# Nanobody changes against a putative Methanocella amino acid kinase

Target, a putative amino acid kinase from Methanocella: MVMLFVLKLGGSLFGHAPDILRRVADSGSDVLVVPGGGPFADLIREIDLERGLSANAAHWMAVLAMDQYAYYLHDKTGIELTPLLVRKKGVRIILPYEVLRRQDELPHSWDVTSDTIAAWMAYKTASDFIKATDVDGVMLEGQLQETVDASTLKGRETCVDRAMPGFLVEHGMDALIINGTVEGRLEDALKGKTVKGTKIRGK

Starting nanobody (both chains numbered sequentially): EVQLVESGGGQVETGGSLRLSCQASGSPISGYLFAWFRQRPGKEREFVATITPVIGSTTYGSSVKGRFTISRDNAKSTVYLQMNSLKPEDTAVYYCYAWLNGYESWGQGTQVTVSS

Here is the predicted structure of the unmutated complex.
Amino acid sequence: MVMLFVLKLGGSLFGHAPDILRRVADSGSDVLVVPGGGPFADLIREIDLERGLSANAAHWMAVLAMDQYAYYLHDKTGIELTPLLVRKKGVRIILPYEVLRRQDELPHSWDVTSDTIAAWMAYKTASDFIKATDVDGVMLEGQLQETVDASTLKGRETCVDRAMPGFLVEHGMDALIINGTVEGRLEDALKGKTVKGTKIRGK
Amino acid sequence: EVQLVESGGGQVETGGSLRLSCQASGSPISGYLFAWFRQRPGKEREFVATITPVIGSTTYGSSVKGRFTISRDNAKSTVYLQMNSLKPEDTAVYYCYAWLNGYESWGQGTQVTVSS
Repeated sequence: MVMLFVLKLGGSLFGHAPDILRRVADSGSDVLVVPGGGPFADLIREIDLERGLSANAAHWMAVLAMDQYAYYLHDKTGIELTPLLVRKKGVRIILPYEVLRRQDELPHSWDVTSDTIAAWMAYKTASDFIKATDVDGVMLEGQLQETVDASTLKGRETCVDRAMPGFLVEHGMDALIINGTVEGRLEDALKGKTVKGTKIRGK
Repeated sequence: EVQLVESGGGQVETGGSLRLSCQASGSPISGYLFAWFRQRPGKEREFVATITPVIGSTTYGSSVKGRFTISRDNAKSTVYLQMNSLKPEDTAVYYCYAWLNGYESWGQGTQVTVSS
């Protein structure tokens, strides 16, 4: 059986993302990359604040923004795009719009962003879930949590979106949060080594 | 959770200028989308301006475009609203707003009063 990781790149990593993905592509691990919305989704939020968008419109526009970011990453890295949510060897970048149009299972709200979408994709493929971000992990009271239960994060603003803790609890699913800006850290995590970060347990 | 405190409000004559500041604490602000809203007397809260986190794109409400400028200084954890050519209809409580990951944060507001 192919060991597959679903890797979500946080929007804050926009400037680092091509270099991170090149190192992931060279790692020998099998990875499905879920792009965030990056600056593209920021524009959708701005339009919503100014003009108002229906929940459905905001949701699909933000998902399409993730596809736009996927094409940017493809242009910078050469890593293959795919509209298919399947386990497969190698490194690929998902095009989320097609997947989510066919399997529209998530709430259409700003509580759900690319974090929860990536968690859902990891769940659907029975894959390990890693979010790379620009902080070392989940901070509670100024302290990095090596391990934390997802239930304790519900309603608390951290480095993951509002919906993800509840999703992890509901599905009994774990997530690993790491700082993607630290050279070698993501690559070590993909090899199964213990790295600085947070394991969020799905309980 | 980011906490927001506005300052720089006050009284000013028509045609004058004010600069509002929004000091953020509790988290680094680089990933946050920031906005200013205002509530004029007897009116609903209305959009004034936004600034995005990565590329710094800005958008303005039609009634303030060309007169107001939003900016951010991530190193100082501060967001600004420069208000020029002020009019009596700009009299309002101005609120700083931050958004990240589905969480909204609001300041308590600062009063701007523009006299004739």

All structures were models, and each change's effect on binding was computed rather than measured.

## Round 1

The first change was L to M at position 33, in the binder's CDR1, where leucine lay against target R45. Predicted binding held level. Methionine also reached target D42, E46 and L49, but touching more residues brought no advantage, and the starting design remained the reference.

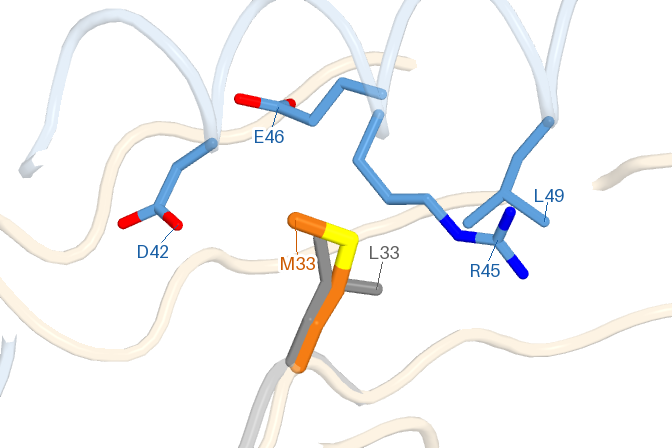
L to M at position 33 near target D42, R45, E46 and L49, with the old side chain gray, the new one orange and target residues blue. Each close-up shows one of several predicted models, with close polar atoms joined by dashes; only those that persist from model to model count as bonds in the text.

## Round 2

Two changes came together: Y to N at position 32 (CDR1) and V to N at position 54 (CDR2). Y32 had hydrogen-bonded to and rested against target E157, while V54 touched target F14 and P39.

The pair scored alongside the reference and was not kept. N32 only grazed E157, and N54 traded its nonpolar contacts for a hydrogen bond to target D42. These effects may have cancelled.

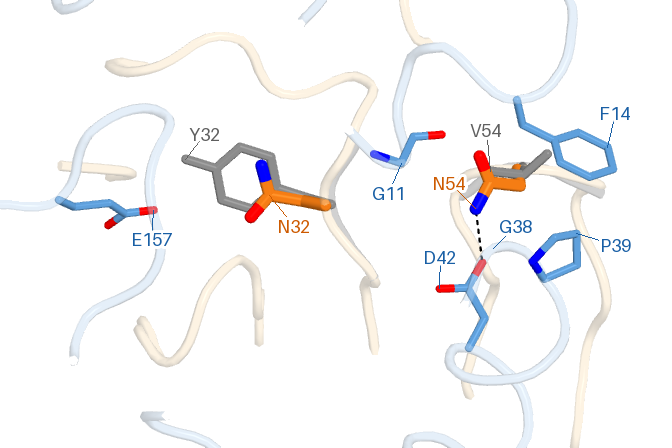
Y to N at position 32 and V to N at position 54, near target F14, P39, D42 and E157.

## Round 3

In CDR3, the changes were Y to W at position 97 and W to Y at position 99. Y97 had hydrogen-bonded to target R45 and touched L49, while W99 lay against target R45 and W110.

A large predicted loss followed, with no reliable binding pose. The rings were probably not interchangeable around R45, though either change could have been responsible.

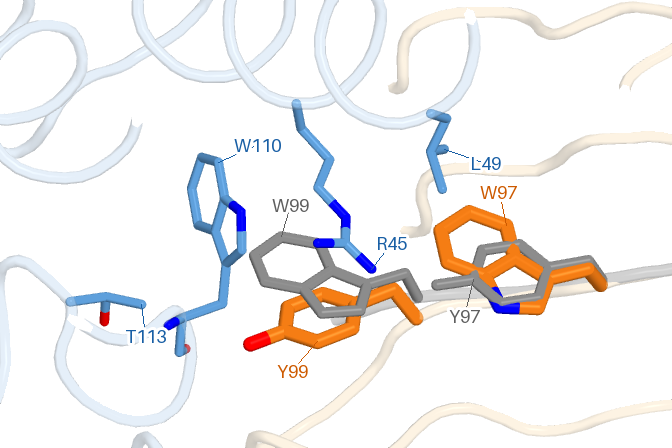
Y to W at position 97 and W to Y at position 99, laid onto the reference pose near target R45, L49 and W110.

## Round 4

This round combined W to F at position 99, beside target R45 and W110, with Y to R at position 103. Y103, also in CDR3, had rested on target loop residues G155, R156, E157 and R162, hydrogen-bonding to the R156 backbone.

The variant scored far below the reference and could not be placed confidently. Phenylalanine offered less surface than tryptophan, and arginine may have been repelled by the loop's own arginines.

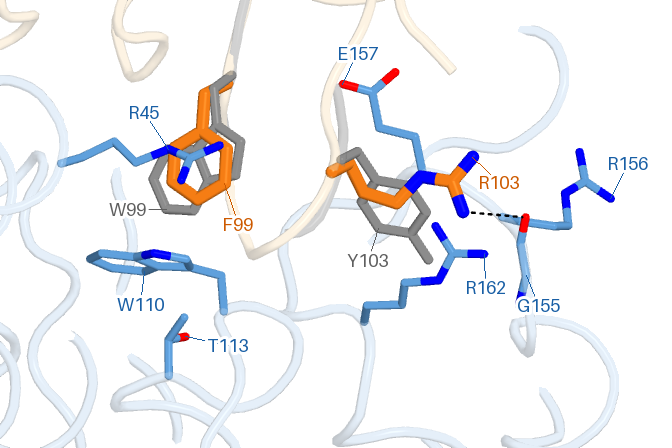
W to F at position 99 and Y to R at position 103, near target R45, W110, R156 and R162.

## Round 5

Next came P to R at position 53, a CDR2 contact with target D42, and Y to K at position 103, against the target's G155–R162 loop.

The predicted loss was large, and the pose uncertain. A positive charge had again replaced the ring at 103, although removing proline might also have unsettled CDR2.

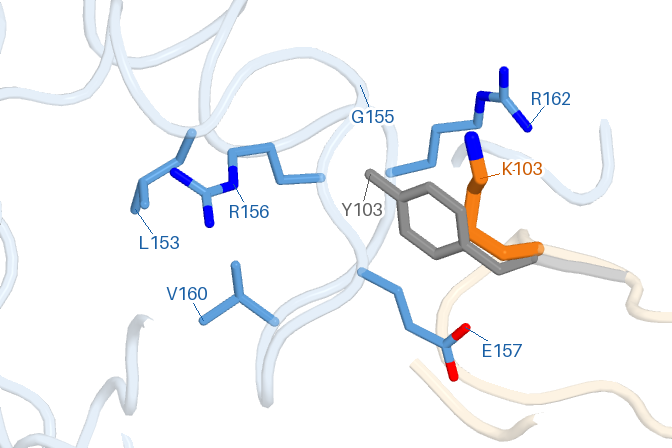
Y to K at position 103, laid onto the reference pose near target R156, E157 and R162.

## Round 6

Y to F at position 97 removed the hydroxyl from the ring contacting target R45 and L49. It was paired with Y to R at position 103, on the target loop.

This scored far below the reference, without a dependable pose. Every variant with a positive residue at 103 had now fared badly, which suggested a shared cause, though each carried a second change.

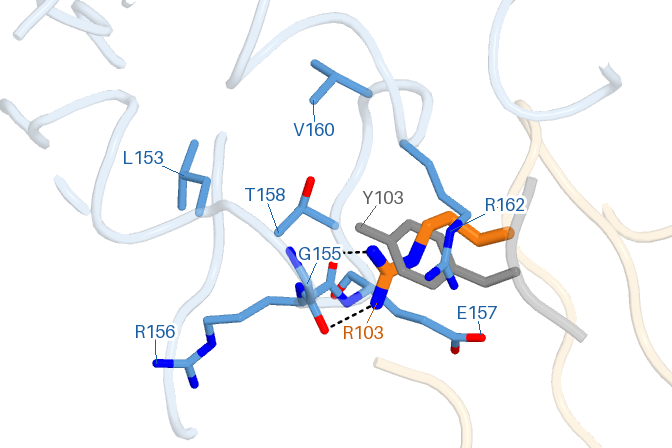
Y to R at position 103 near target G155, R156, E157 and R162.

## Round 7

The changes were V to S at position 54, beside target F14 and P39, and Y to F at position 103, whose hydroxyl could bond to the target's R156 backbone.

Together they gave a predicted gain and became the reference. S54 still touched P39 and hydrogen-bonded to target D42 through both side chain and backbone. F103 lost the hydrogen bond but kept the loop packing, while binder T50 lost its packing against target E46. Serine's bonds may have helped, but neither change was tested alone.

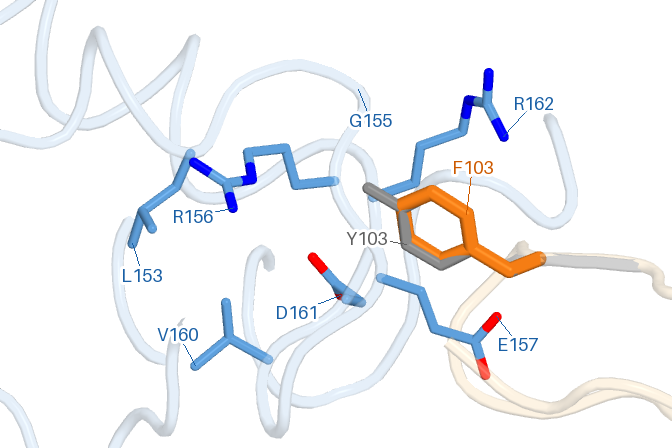
Y to F at position 103 near target G155, R156, E157 and R162.

## Round 8

CDR3 received N to Y at position 101 and G to P at position 102. N101 had touched target V160 and D161 and formed a backbone-to-backbone hydrogen bond with R162. G102 only brushed target W110, D111 and R162.

The result was a large predicted loss with no trustworthy pose. A bulky ring followed by a rigid proline may have disrupted that backbone pairing.

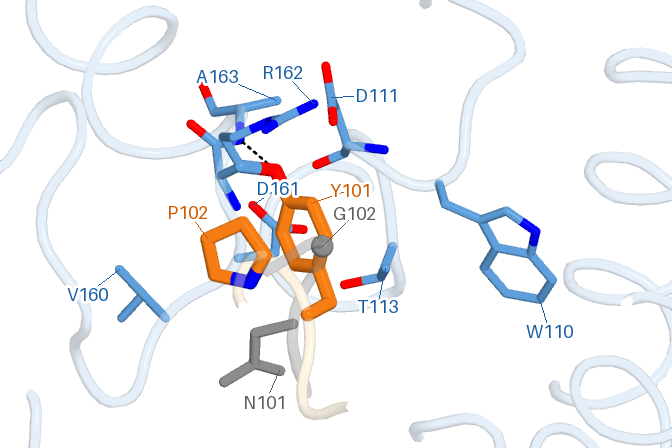
N to Y at position 101 and G to P at position 102, near target W110, D111, D161 and R162.

## Round 9

G to R at position 102 was tried alone, where glycine made faint contact with target W110, D111 and R162.

It scored far below the reference, and no convincing pose emerged. Despite touching so little, glycine evidently mattered, perhaps because a side chain had no room or the turn needed glycine's unusual backbone angles.

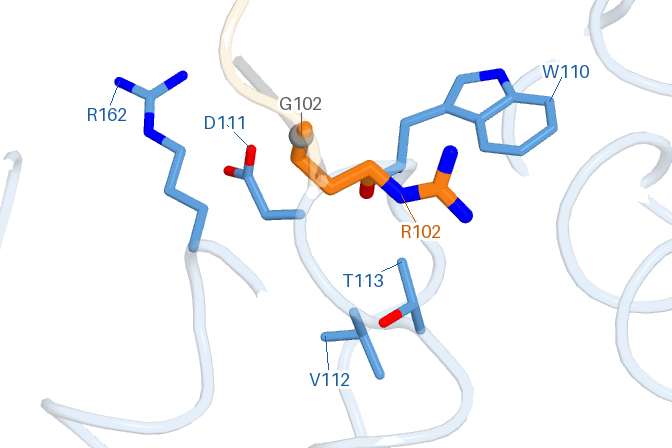
G to R at position 102 near target W110, D111 and R162.

## Round 10

G to V at position 102, near target D111 and R162, accompanied F to Y at position 103, on the target loop.

Predicted binding fell sharply, leaving the pose unresolved. Tyrosine had been accommodated in the starting design, so valine was the likelier cause. Even a modest side chain seemed too much at 102.

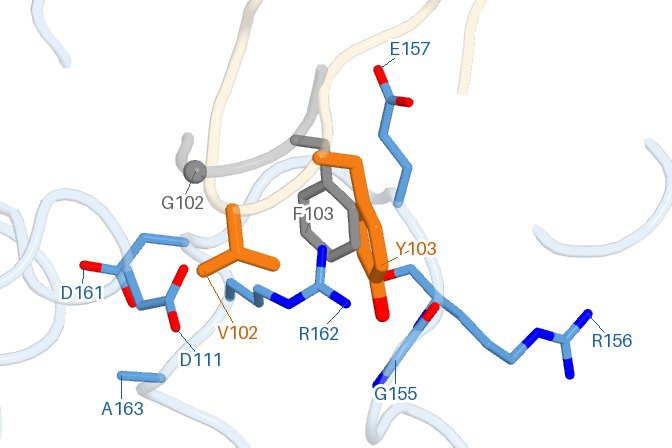
G to V at position 102 and F to Y at position 103, laid onto the reference pose near target D111, R156 and R162.

## Round 11

The single change was L to R at position 100, a CDR3 residue with no consistent target contact.

This scored above the reference and replaced it. R100 formed a salt bridge with target E157 and a hydrogen bond to the T158 backbone. A long, positive side chain apparently reached polar partners that leucine could not use.

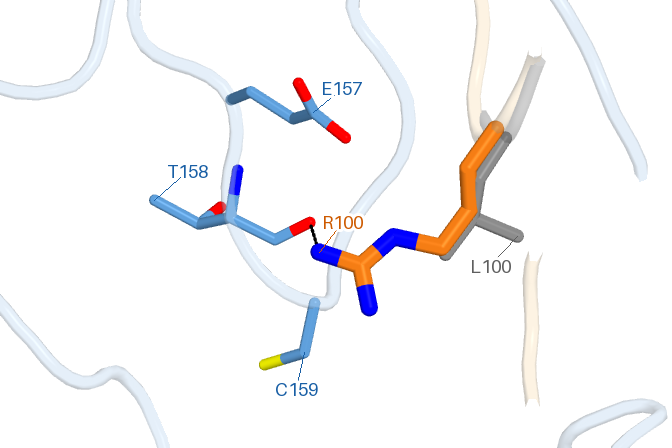
L to R at position 100 near target E157, T158 and C159.

## Round 12

In CDR2, S to R at position 57 came with T to H at position 59. Both old residues had hydrogen-bonded to target E46.

A large predicted gain made this the new reference. R57 formed a salt bridge with E46, while H59 lay against E46 and hydrogen-bonded to target E50. Binder T52 lost its packing against E46. The pair probably complemented this acidic helix face better, though their separate shares were unknown.

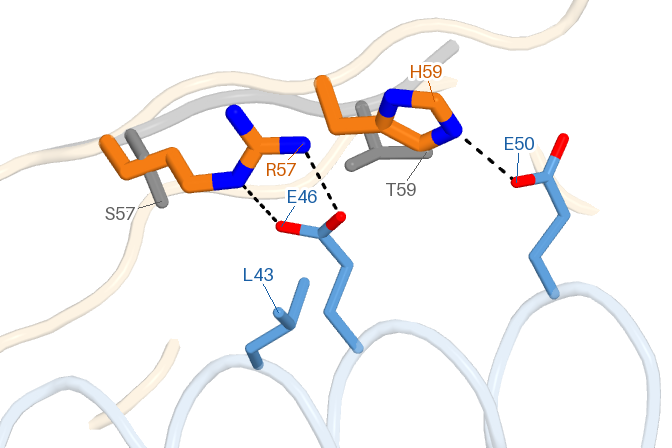
S to R at position 57 and T to H at position 59, near target L43, E46 and E50.

## Round 13

This round made R to H at position 57 and N to I at position 101. R57 had the salt bridge to target E46. N101 had bonded to the target's T158 and R162 backbones and touched V160 and D161.

The variant landed far below the reference. H57 made only a hydrogen bond to E46, and I101 kept only the D161 contact. Binder Y32 and F103 also lost packing against target E157 and G155, respectively. Weaker charge pairing and a looser hold on the loop could both have contributed.

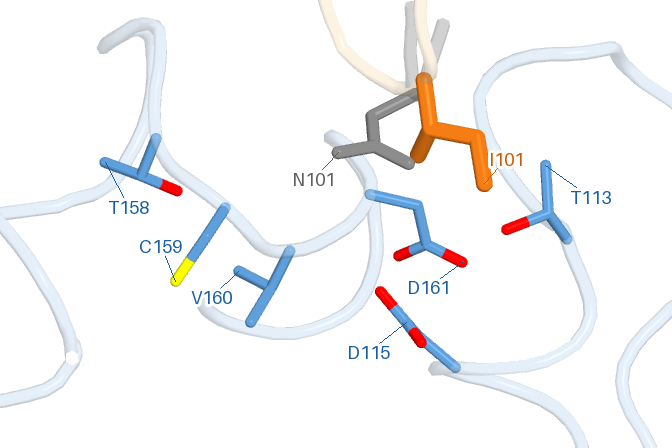
N to I at position 101 near target T158, V160 and D161.

## Round 14

P to A at position 53 changed the CDR2 residue resting on target D42.

There was a predicted loss. Alanine scarcely reached D42, and binder T50 lost its packing against target E46. Proline probably supplied both contact surface and a stiffer loop.

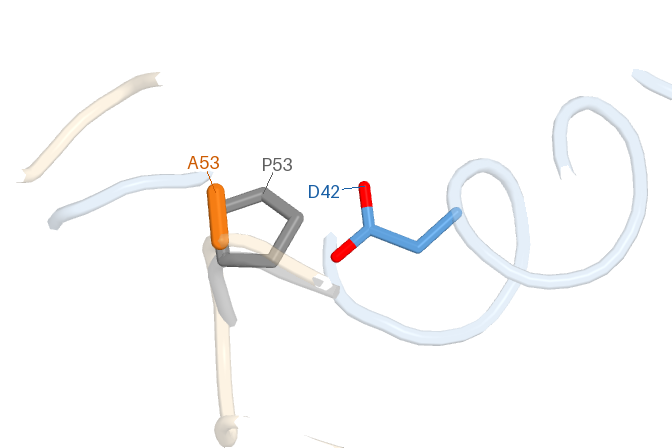
P to A at position 53 beside target D42.

## Round 15

T to K at position 50, a CDR2 contact with target E46, was combined with G to V at position 102, whose backbone by then hydrogen-bonded to target R162.

The combination scored far below the reference, with no credible pose. Every replacement of G102 had accompanied such a drop, so little could be learned about the lysine.

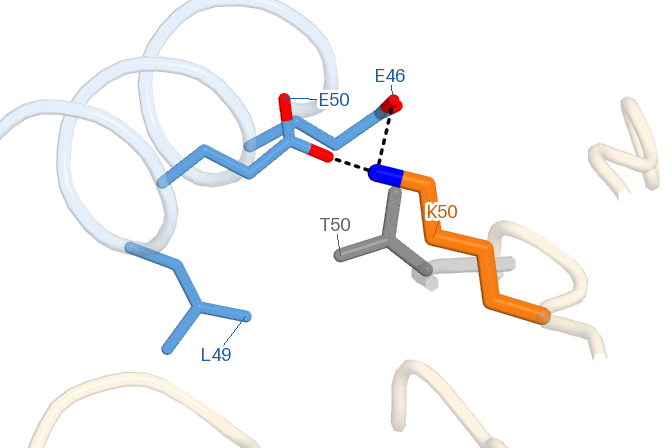
T to K at position 50 near target E46, L49 and E50.

## Round 16

The changes were S to E at position 54 and F to Y at position 103. S54 had touched target P39 and bonded to D42, and F103 lay on the target loop.

Predicted binding was essentially unchanged, so the reference stayed. E54 touched target S12 instead, and Y103 regained the bond to the target's R156 backbone. Either these effects offset each other, or neither hydrogen-bonding arrangement was essential.

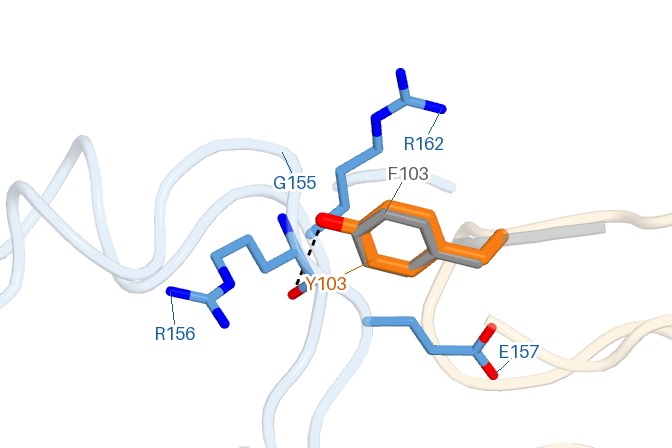
F to Y at position 103 near target G155, R156, E157 and R162.

## Round 17

Y to K at position 97 replaced the ring that hydrogen-bonded to target R45 and touched L49.

It scored below the reference. K97 still reached L49 but put a positive charge near R45, and binder T50 lost its packing against target E46. Trading a hydrogen bond for repulsion was the likely cost.

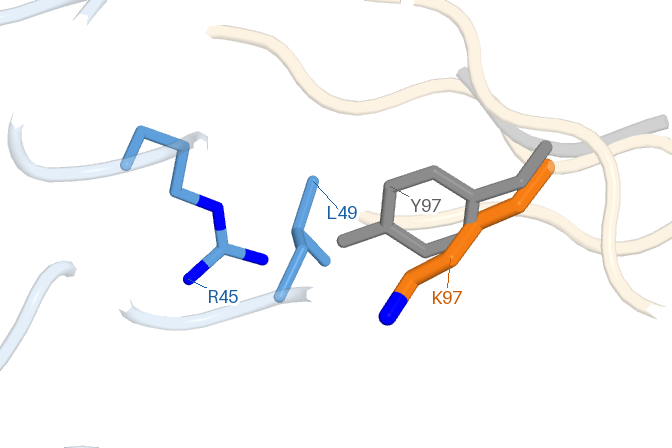
Y to K at position 97 near target R45 and L49.

## What the predictions favored

The best design came from round 12 and scored far above the start, carrying S54, R57, H59, R100 and F103: EVQLVESGGGQVETGGSLRLSCQASGSPISGYLFAWFRQRPGKEREFVATITPSIGRTHYGSSVKGRFTISRDNAKSTVYLQMNSLKPEDTAVYYCYAWRNGFESWGQGTQVTVSS

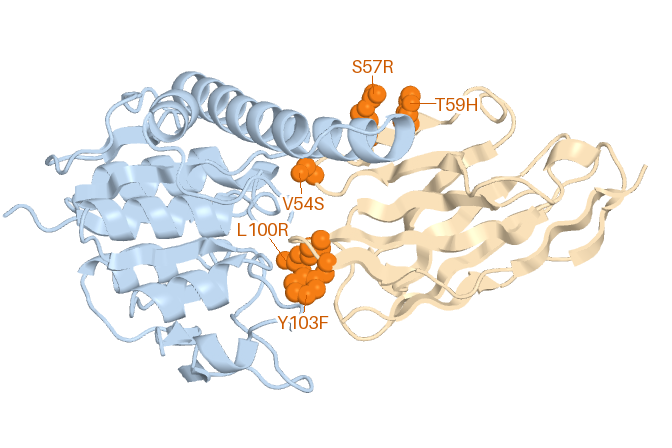
The final complex, with the target pale blue, the binder pale orange and side chains differing from the start as orange spheres.

On the target's helical face, the predictions favored positive or hydrogen-bonding partners for E46 and E50, supplied by binder R57 and H59. Target D42 suited proline at binder position 53, while 54 tolerated several side chains. Around target R45, L49 and W110, the favored binder residues remained Y97 and W99, supported by framework F37 against L49.

Against the target's G155–R162 loop, the models favored the binder's N101 for backbone hydrogen bonds, glycine at 102, and phenylalanine or tyrosine at 103. Arginine at 100 also brought a predicted gain, although its contacts did not persist in the final model.

The predictions argued against any tested replacement of binder G102, alanine at 53, lysine at 97 and, less certainly, positive residues at 103. Added positive charge appeared useful beside the target's glutamates but costly where its arginines were also close.